User: The target is a DUF5348 domain-containing protein from Alicyclobacillus.

Target sequence: MRVRKAPMAYDQDLWRWVVEGRDAWYSMRAGEDIEIHLGTTSIRGTIHRDEFWSWYIVVNGVPLGLISGKRYTVTITI

Starting minibinder: VTEKELKNFANMIGQLIFWMKRNIEEFAKKENEEILKAAKYNLLESAEDLVELAKDDPELLKLAKKFKEEVERGIDEVLREVEEIRKAN

Computed backbone of the complex, before any changes:
């Protein structure tokens, strides 16, 4: 099932990014595919967490950091 | 928002700029142009978020605007470095 252009926010209690689908919330796991929509561009990669619990997306081997206080628009396949 | 929370948010943005500098050769590759654009947008929009978070407290707003200017300068620095690498290659 594809969740298109849904809000994703960091949950301070779970220490995980949560995608707010129409019917349910989805807690992201490290290694999962994600498309992130930023401005007029969209970037497909995988979401990861380092040993310090900082989250980032790897796209073509390049890490794109996520800011925990920011809401992102993402597309994921569950 | 508290002053501590605002400083922490600004610090996270600064850490991402530092991370971009550590990966500058990758961001300079033409194949990663879309990734560079996404990273730039993420940082610039976050700088605006700093100001929005502080909008109701005049003292914090002044501080947030200072942080935004610092973030914008940091981003400009990264982009200038990318251009210099591309010219050398």
């Amino acid at each position: 099932m594809r969740v298109r252009k849904a809000p994703m926010a960091y949950d301070q209690d779970l220490w995980r990014w949560v995608v707010e689908g129409r019917d349910a919330w989805y807690s992201m796991r490290a290694g999962e595919d994600i498309e992130i929509h930023l401005g007029t561009t969209s970037i497909r990669g995988t979401i990861h967490r380092d040993e310090f619990w900082s989250w980032y997306i790897v796209v073509n081997g390049v890490p794109l950091g996520l800011i925990s206080g920011k809401r992102y628009t993402v597309t994921i396949t569950i | 928002v508290t002053e501590k929370e605002l400083k922490n948010f600004a610090n996270m943005i600064g850490q991402l700029i530092f991370w971009m500098k550590r990966n500058i050769e990758e961001f300079a590759k033409k194949e990663n142009e879309e990734i560079l654009k996404a990273a730039k947008y993420n940082l610039l929009e976050s700088a605006e978020d700093l100001v929005e978070l502080a909008k109701d407290d005049p003292e914090l707003l002044k501080l947030a605007k200072k942080f935004k200017e610092e973030v914008e300068r940091g981003i400009d620095e990264v982009l200038r470095e990318v251009e210099e690498i591309r010219k050398a290659n």

All structures and binding outcomes here are computed predictions, not experimental measurements.

The first variant makes the binder replacement N42E. N42, on helix 2, lies against target L38 and Y72 and hydrogen-bonds to Y72 and the G65 backbone. Is this an upgrade over the starting design, our reference?

Advisor: No, it's a large predicted downgrade, with no reliable binding arrangement. Asparagine can donate and accept hydrogen bonds, whereas glutamate only accepts, and its extra length and charge probably suit this enclosed spot poorly.

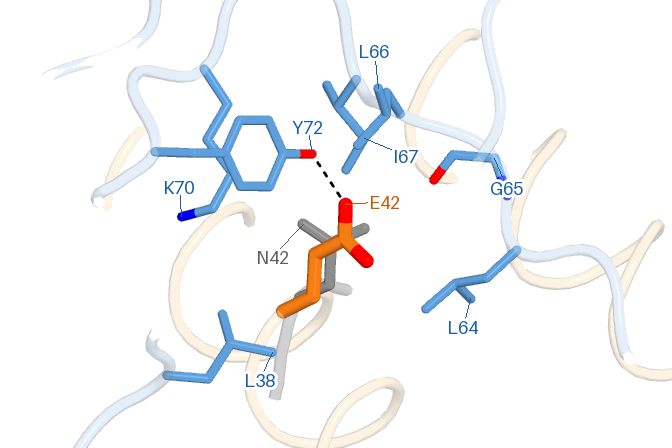
Binder N42E near target L38, G65 and Y72, with the old side chain gray, the new one orange and target residues blue. Dashes in these pictures mark polar contacts in a single prediction; the discussion ignores those that don't recur across predictions.

User: M12, on helix 1, rests on target I67. Does M12A improve binding, or is it a liability?

Advisor: It's a predicted liability. A12 only grazes target I67 and S68. Binder I13 reaches I67, but binder A38 loses target L38, and N42 loses its bond to target G65. The smaller side chain may let the helices settle less favorably.

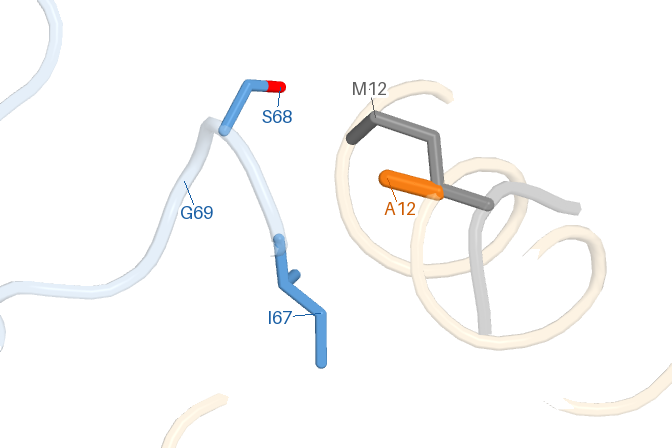
Binder M12A beside target I67, S68 and G69.

User: Next come E26D, I35L and V82I. E26 touches target V62, I35 touches V59 and V62, and V82, on helix 3, has no lasting target contact. Is affinity likely to rise or fall?

Advisor: It's predicted to rise, making this the reference. D26 keeps target V62, L35 adds L64 to its neighbors, and I82 stays off the interface. Leucine may fit this hydrophobic patch better, though its contribution isn't isolated.

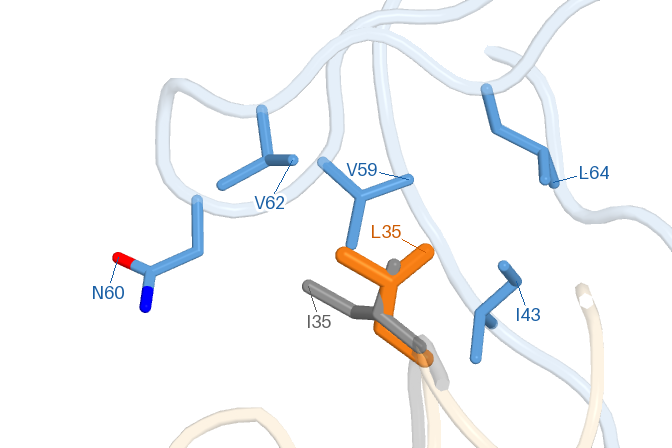
Binder I35L among target V59, V62 and L64.

User: What verdict would you give D26K, A38L and A39L together? D26 touches target V62, A38 sits against target L38 and I43, and A39 brushes L64.

Advisor: Very unfavorable; predicted binding falls sharply, and no dependable complex emerges. Leucines may overcrowd the space where alanines let helix 2 approach closely, but the charge reversal could also contribute.

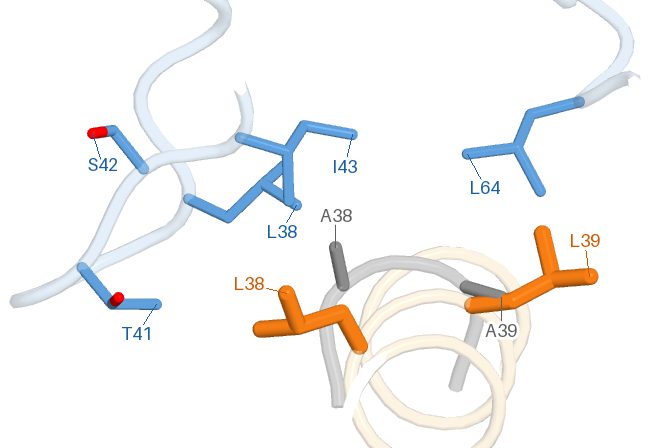
Binder A38L and A39L facing target L38, I43 and L64.

User: E45 forms a salt bridge with target K70. Does E45W leave affinity intact?

Advisor: No, predicted affinity drops steeply, and the binder has no trustworthy placement. Tryptophan removes the charge pairing and adds a bulky ring, either of which could be responsible.

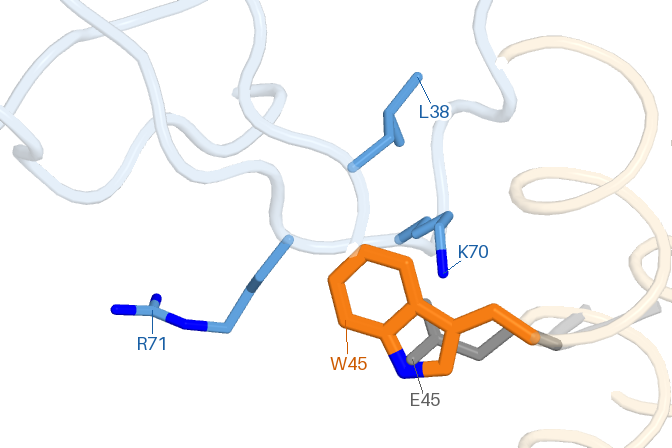
Binder E45W near target L38 and K70.

User: Is combining M12A, F27Y and Y41A an upgrade? In the reference, M12 contacts target I67 and S68, F27 contacts V62, and Y41 covers L38 and G39.

Advisor: Yes, it's a predicted upgrade and becomes the reference. Y27 keeps target V62 and hydrogen-bonds to the P63 backbone. A12 skims I67, A41 retains L38, and binder E45 gains a bond to the target's G39 backbone, perhaps using room the tyrosine vacated. M12A hurt on its own earlier, so its effect may depend on context, or the other replacements outweigh it.

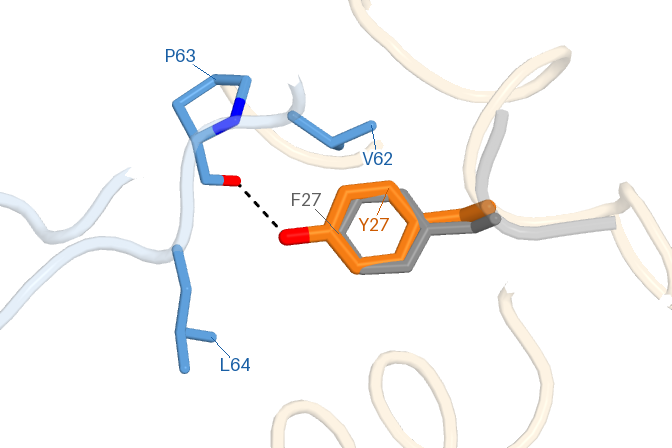
Binder F27Y beside target V62, P63 and L64.

User: L35 nestles among target V59, V62 and L64. Does L35Y help, or is it a liability?

Advisor: It's a severe predicted liability, leaving no credible complex. This patch accommodates isoleucine and leucine, so a rigid ring with a polar tip is probably too large.

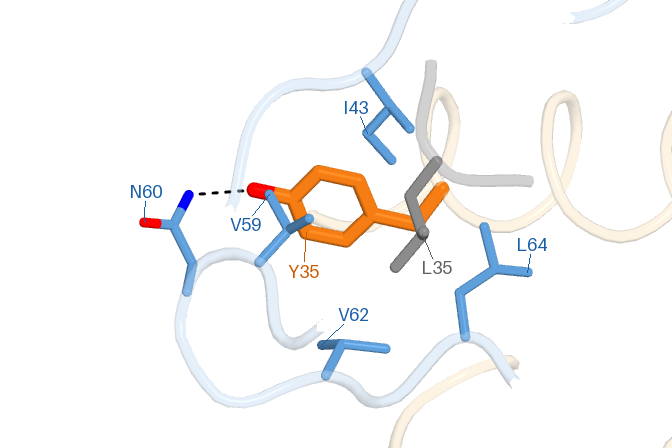
Binder L35Y among target V59, V62 and L64.

User: Assess E31G, N42G and E45L together. E31, in a loop, grazes target N60. N42 has its contacts with target L38, G65 and Y72, and E45 bonds to G39 and K70.

Advisor: This variant is likely to lose a great deal of affinity, and its placement is uncertain. It strips out polar groups at binder positions 42 and 45, and glycine can weaken a helix. The blame can't be divided among the replacements.

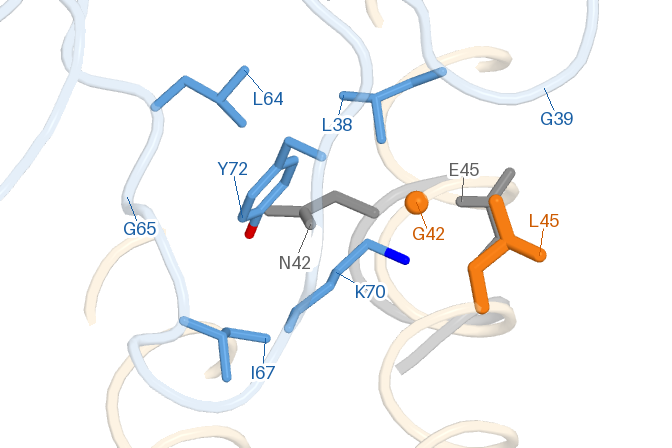
Binder N42G and E45L, overlaid on the reference complex, near target G39, G65, K70 and Y72.

User: Y27 touches target V62 and bonds to the P63 backbone. What's your verdict on Y27F?

Advisor: Strongly unfavorable; predicted binding goes down, with no convincing arrangement. Only the hydroxyl is removed, suggesting its bond matters in this reference. Earlier designs docked with F27, however, so it isn't a universal requirement.

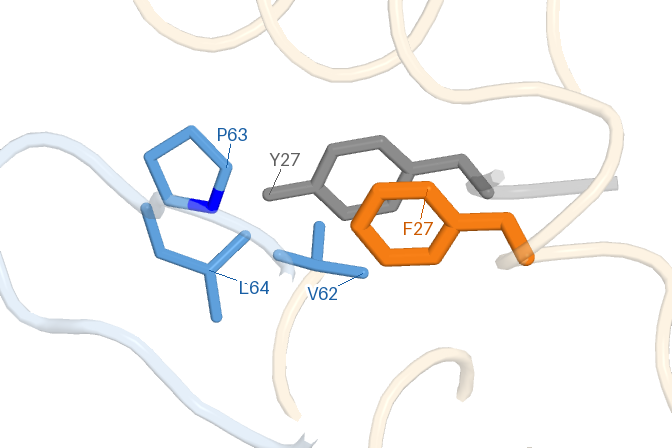
Binder Y27F near target V62 and P63.

User: Does Y27F combined with W19S and E34K leave affinity intact? Besides Y27's contacts, the reference has W19 just brushing target D50 and E34 hydrogen-bonding to T41.

Advisor: Yes, predicted affinity is about level, and the reference stays. S19 makes no persistent contact, F27 lies against target V62 and L64, and K34 bonds to the target's S42 backbone. These contacts might compensate for the hydroxyl, but they don't fully explain the contrast with Y27F alone.

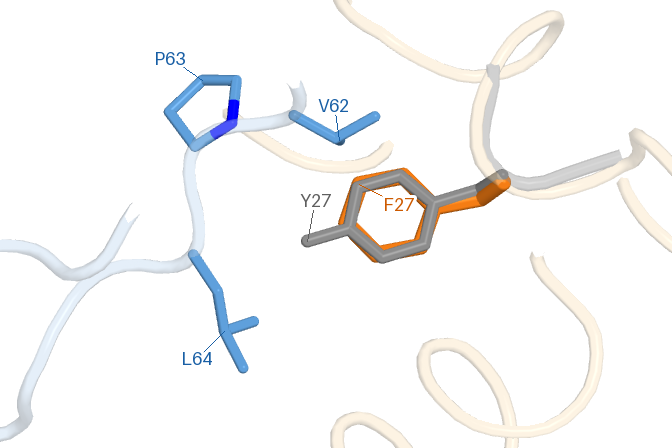
Binder Y27F alongside target V62, P63 and L64.

User: Is the variant with E34T, K37E and A38P an upgrade? E34 bonds to target T41, K37 grazes it, and A38 meets target L38 and I43.

Advisor: No, it's a major predicted downgrade. T34 and E37 hold no stable contacts, although P38 touches target L38, T41 and I43. Proline lacks the backbone NH a helix needs, so distortion may add to the cost of the lost hydrogen bond.

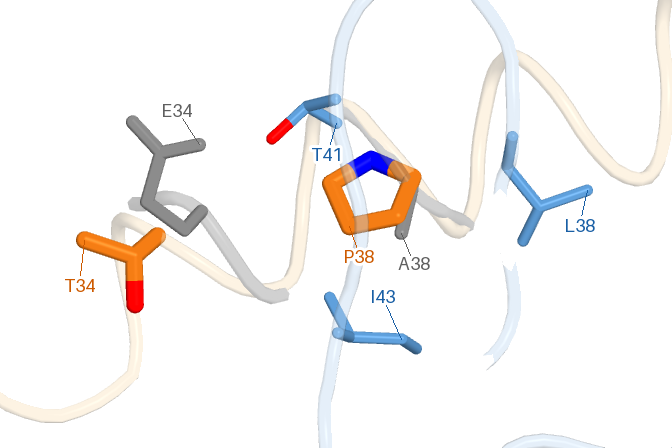
Binder A38P and E34T facing target L38, T41 and I43.

User: Do D26E, A38Q and S46L together improve binding or harm it? D26 touches target V62, A38 touches target L38 and I43, and S46 lightly meets I67 and K70.

Advisor: They harm predicted binding badly, and no reliable complex forms. The starting design tolerated E26, which points more toward crowding from Q38 or L46, though neither is tested alone.

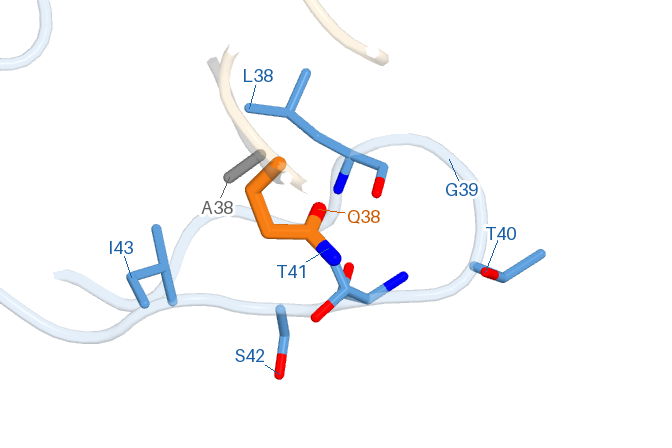
Binder A38Q, overlaid on the reference complex, near target L38, T41 and I43.

User: E31 makes only glancing contact with target N60. Is E31I likely to gain or lose affinity?

Advisor: It's likely to lose substantially. I31 reaches target V62, but the binder shifts: N23 loses target P63, D26 loses V62, and N32 loses its hydrogen bond to N60. The new hydrophobic contact seems to come at the expense of the established fit.

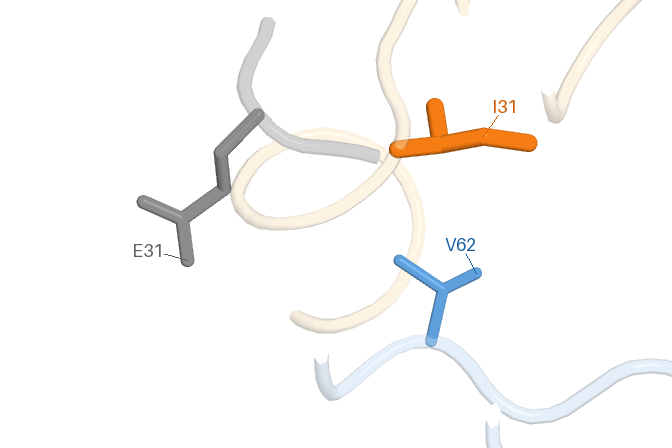
Binder E31I near target V62, with the previous binder overlaid on the new arrangement.

User: What verdict would you give N23I, E34W and A41F? N23 rests on target P63, E34 bonds to T41, and A41 touches target L38.

Advisor: Highly unfavorable; predicted binding plunges, with no dependable placement. Position 41 once held tyrosine, so a ring there isn't inherently forbidden. Lost polar groups or the combined bulk may be responsible.

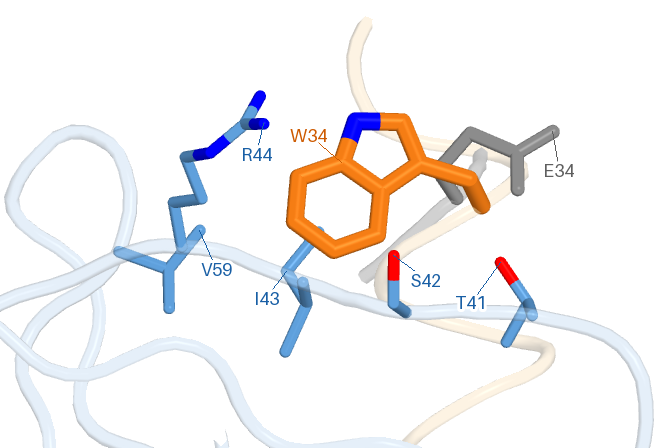
Binder E34W, overlaid on the reference complex, near target T41, S42 and I43.

User: A39 only just reaches target L64. Does A39Y leave affinity intact?

Advisor: No, predicted affinity drops heavily, and the complex becomes uncertain. A faint contact needn't mean spare room: tyrosine probably cannot fit between helix 2 and the target, consistent with the earlier variant containing A39L.

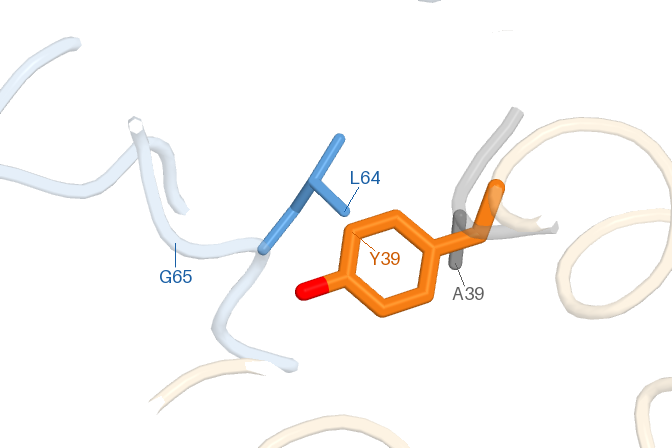
Binder A39Y, overlaid on the reference complex, beside target L64 and G65.

User: L16, on helix 1, lies against target G65 and I67. Is L16A an upgrade?

Advisor: Yes, it's a predicted upgrade and becomes the reference. A16 keeps target I67, while binder I13 gains contact with I67 and W19 with G65. Trimming the leucine probably lets its neighbors settle closer.

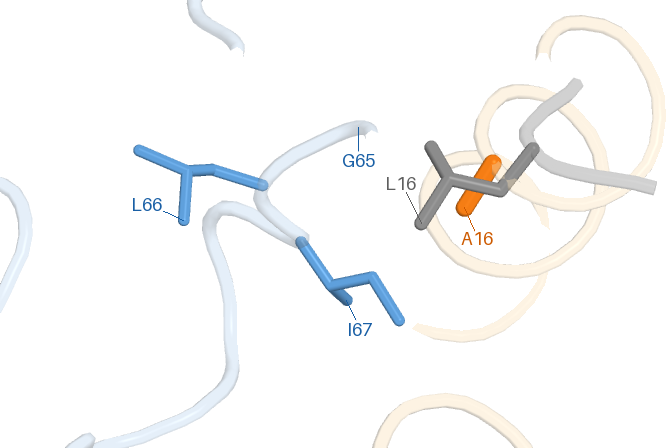
Binder L16A beside target G65 and I67.

User: Which design is best overall, and what does this target want?

Advisor: The best carries M12A, L16A, E26D, F27Y, I35L, Y41A and V82I. It is predicted to bind far better than the start, with a confidently modelled interface.

Final sequence: VTEKELKNFANAIGQAIFWMKRNIEDYAKKENEELLKAAKANLLESAEDLVELAKDDPELLKLAKKFKEEVERGIDEVLREIEEIRKAN

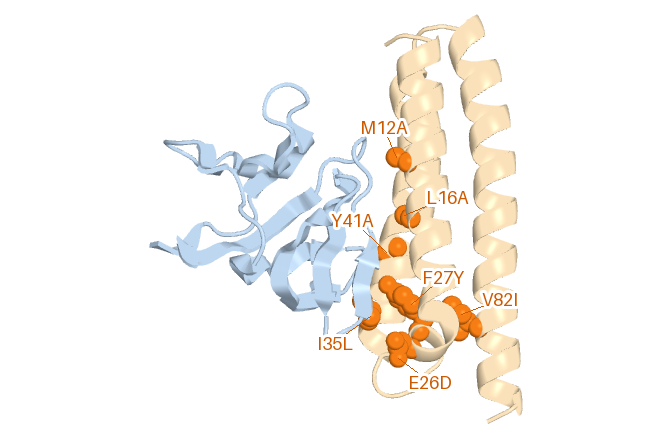
The whole final complex, with the target pale blue, the binder pale orange and side chains that differ from the start as orange spheres.

The predictions favor two helices fitted closely against a largely hydrophobic surface. On helix 1, binder F9, I13 and a small A16 gather around target I67, W19 covers Y56, P63 and G65, and N23 and D26 meet P63 and V62. Tyrosine is favored at binder position 27, where it bonds to the target's P63 backbone, although phenylalanine works in some combinations.

On helix 2, they favor a medium aliphatic side chain at 35 for target V59, V62 and L64, and alanine at 38, 39 and 41, with the clearest evidence at 39. Polar groups complete the fit: binder N42 bonds to target G65 and Y72, E34 bonds to T41, and E45 and D49 pair with K70.

The predictions argue against large rings at binder positions 35, 39 and 45, glutamate at 42 and isoleucine at loop position 31, and less directly against enlarging A38 or putting proline there. Close fit with well-placed polar partners is favored over added hydrophobic bulk.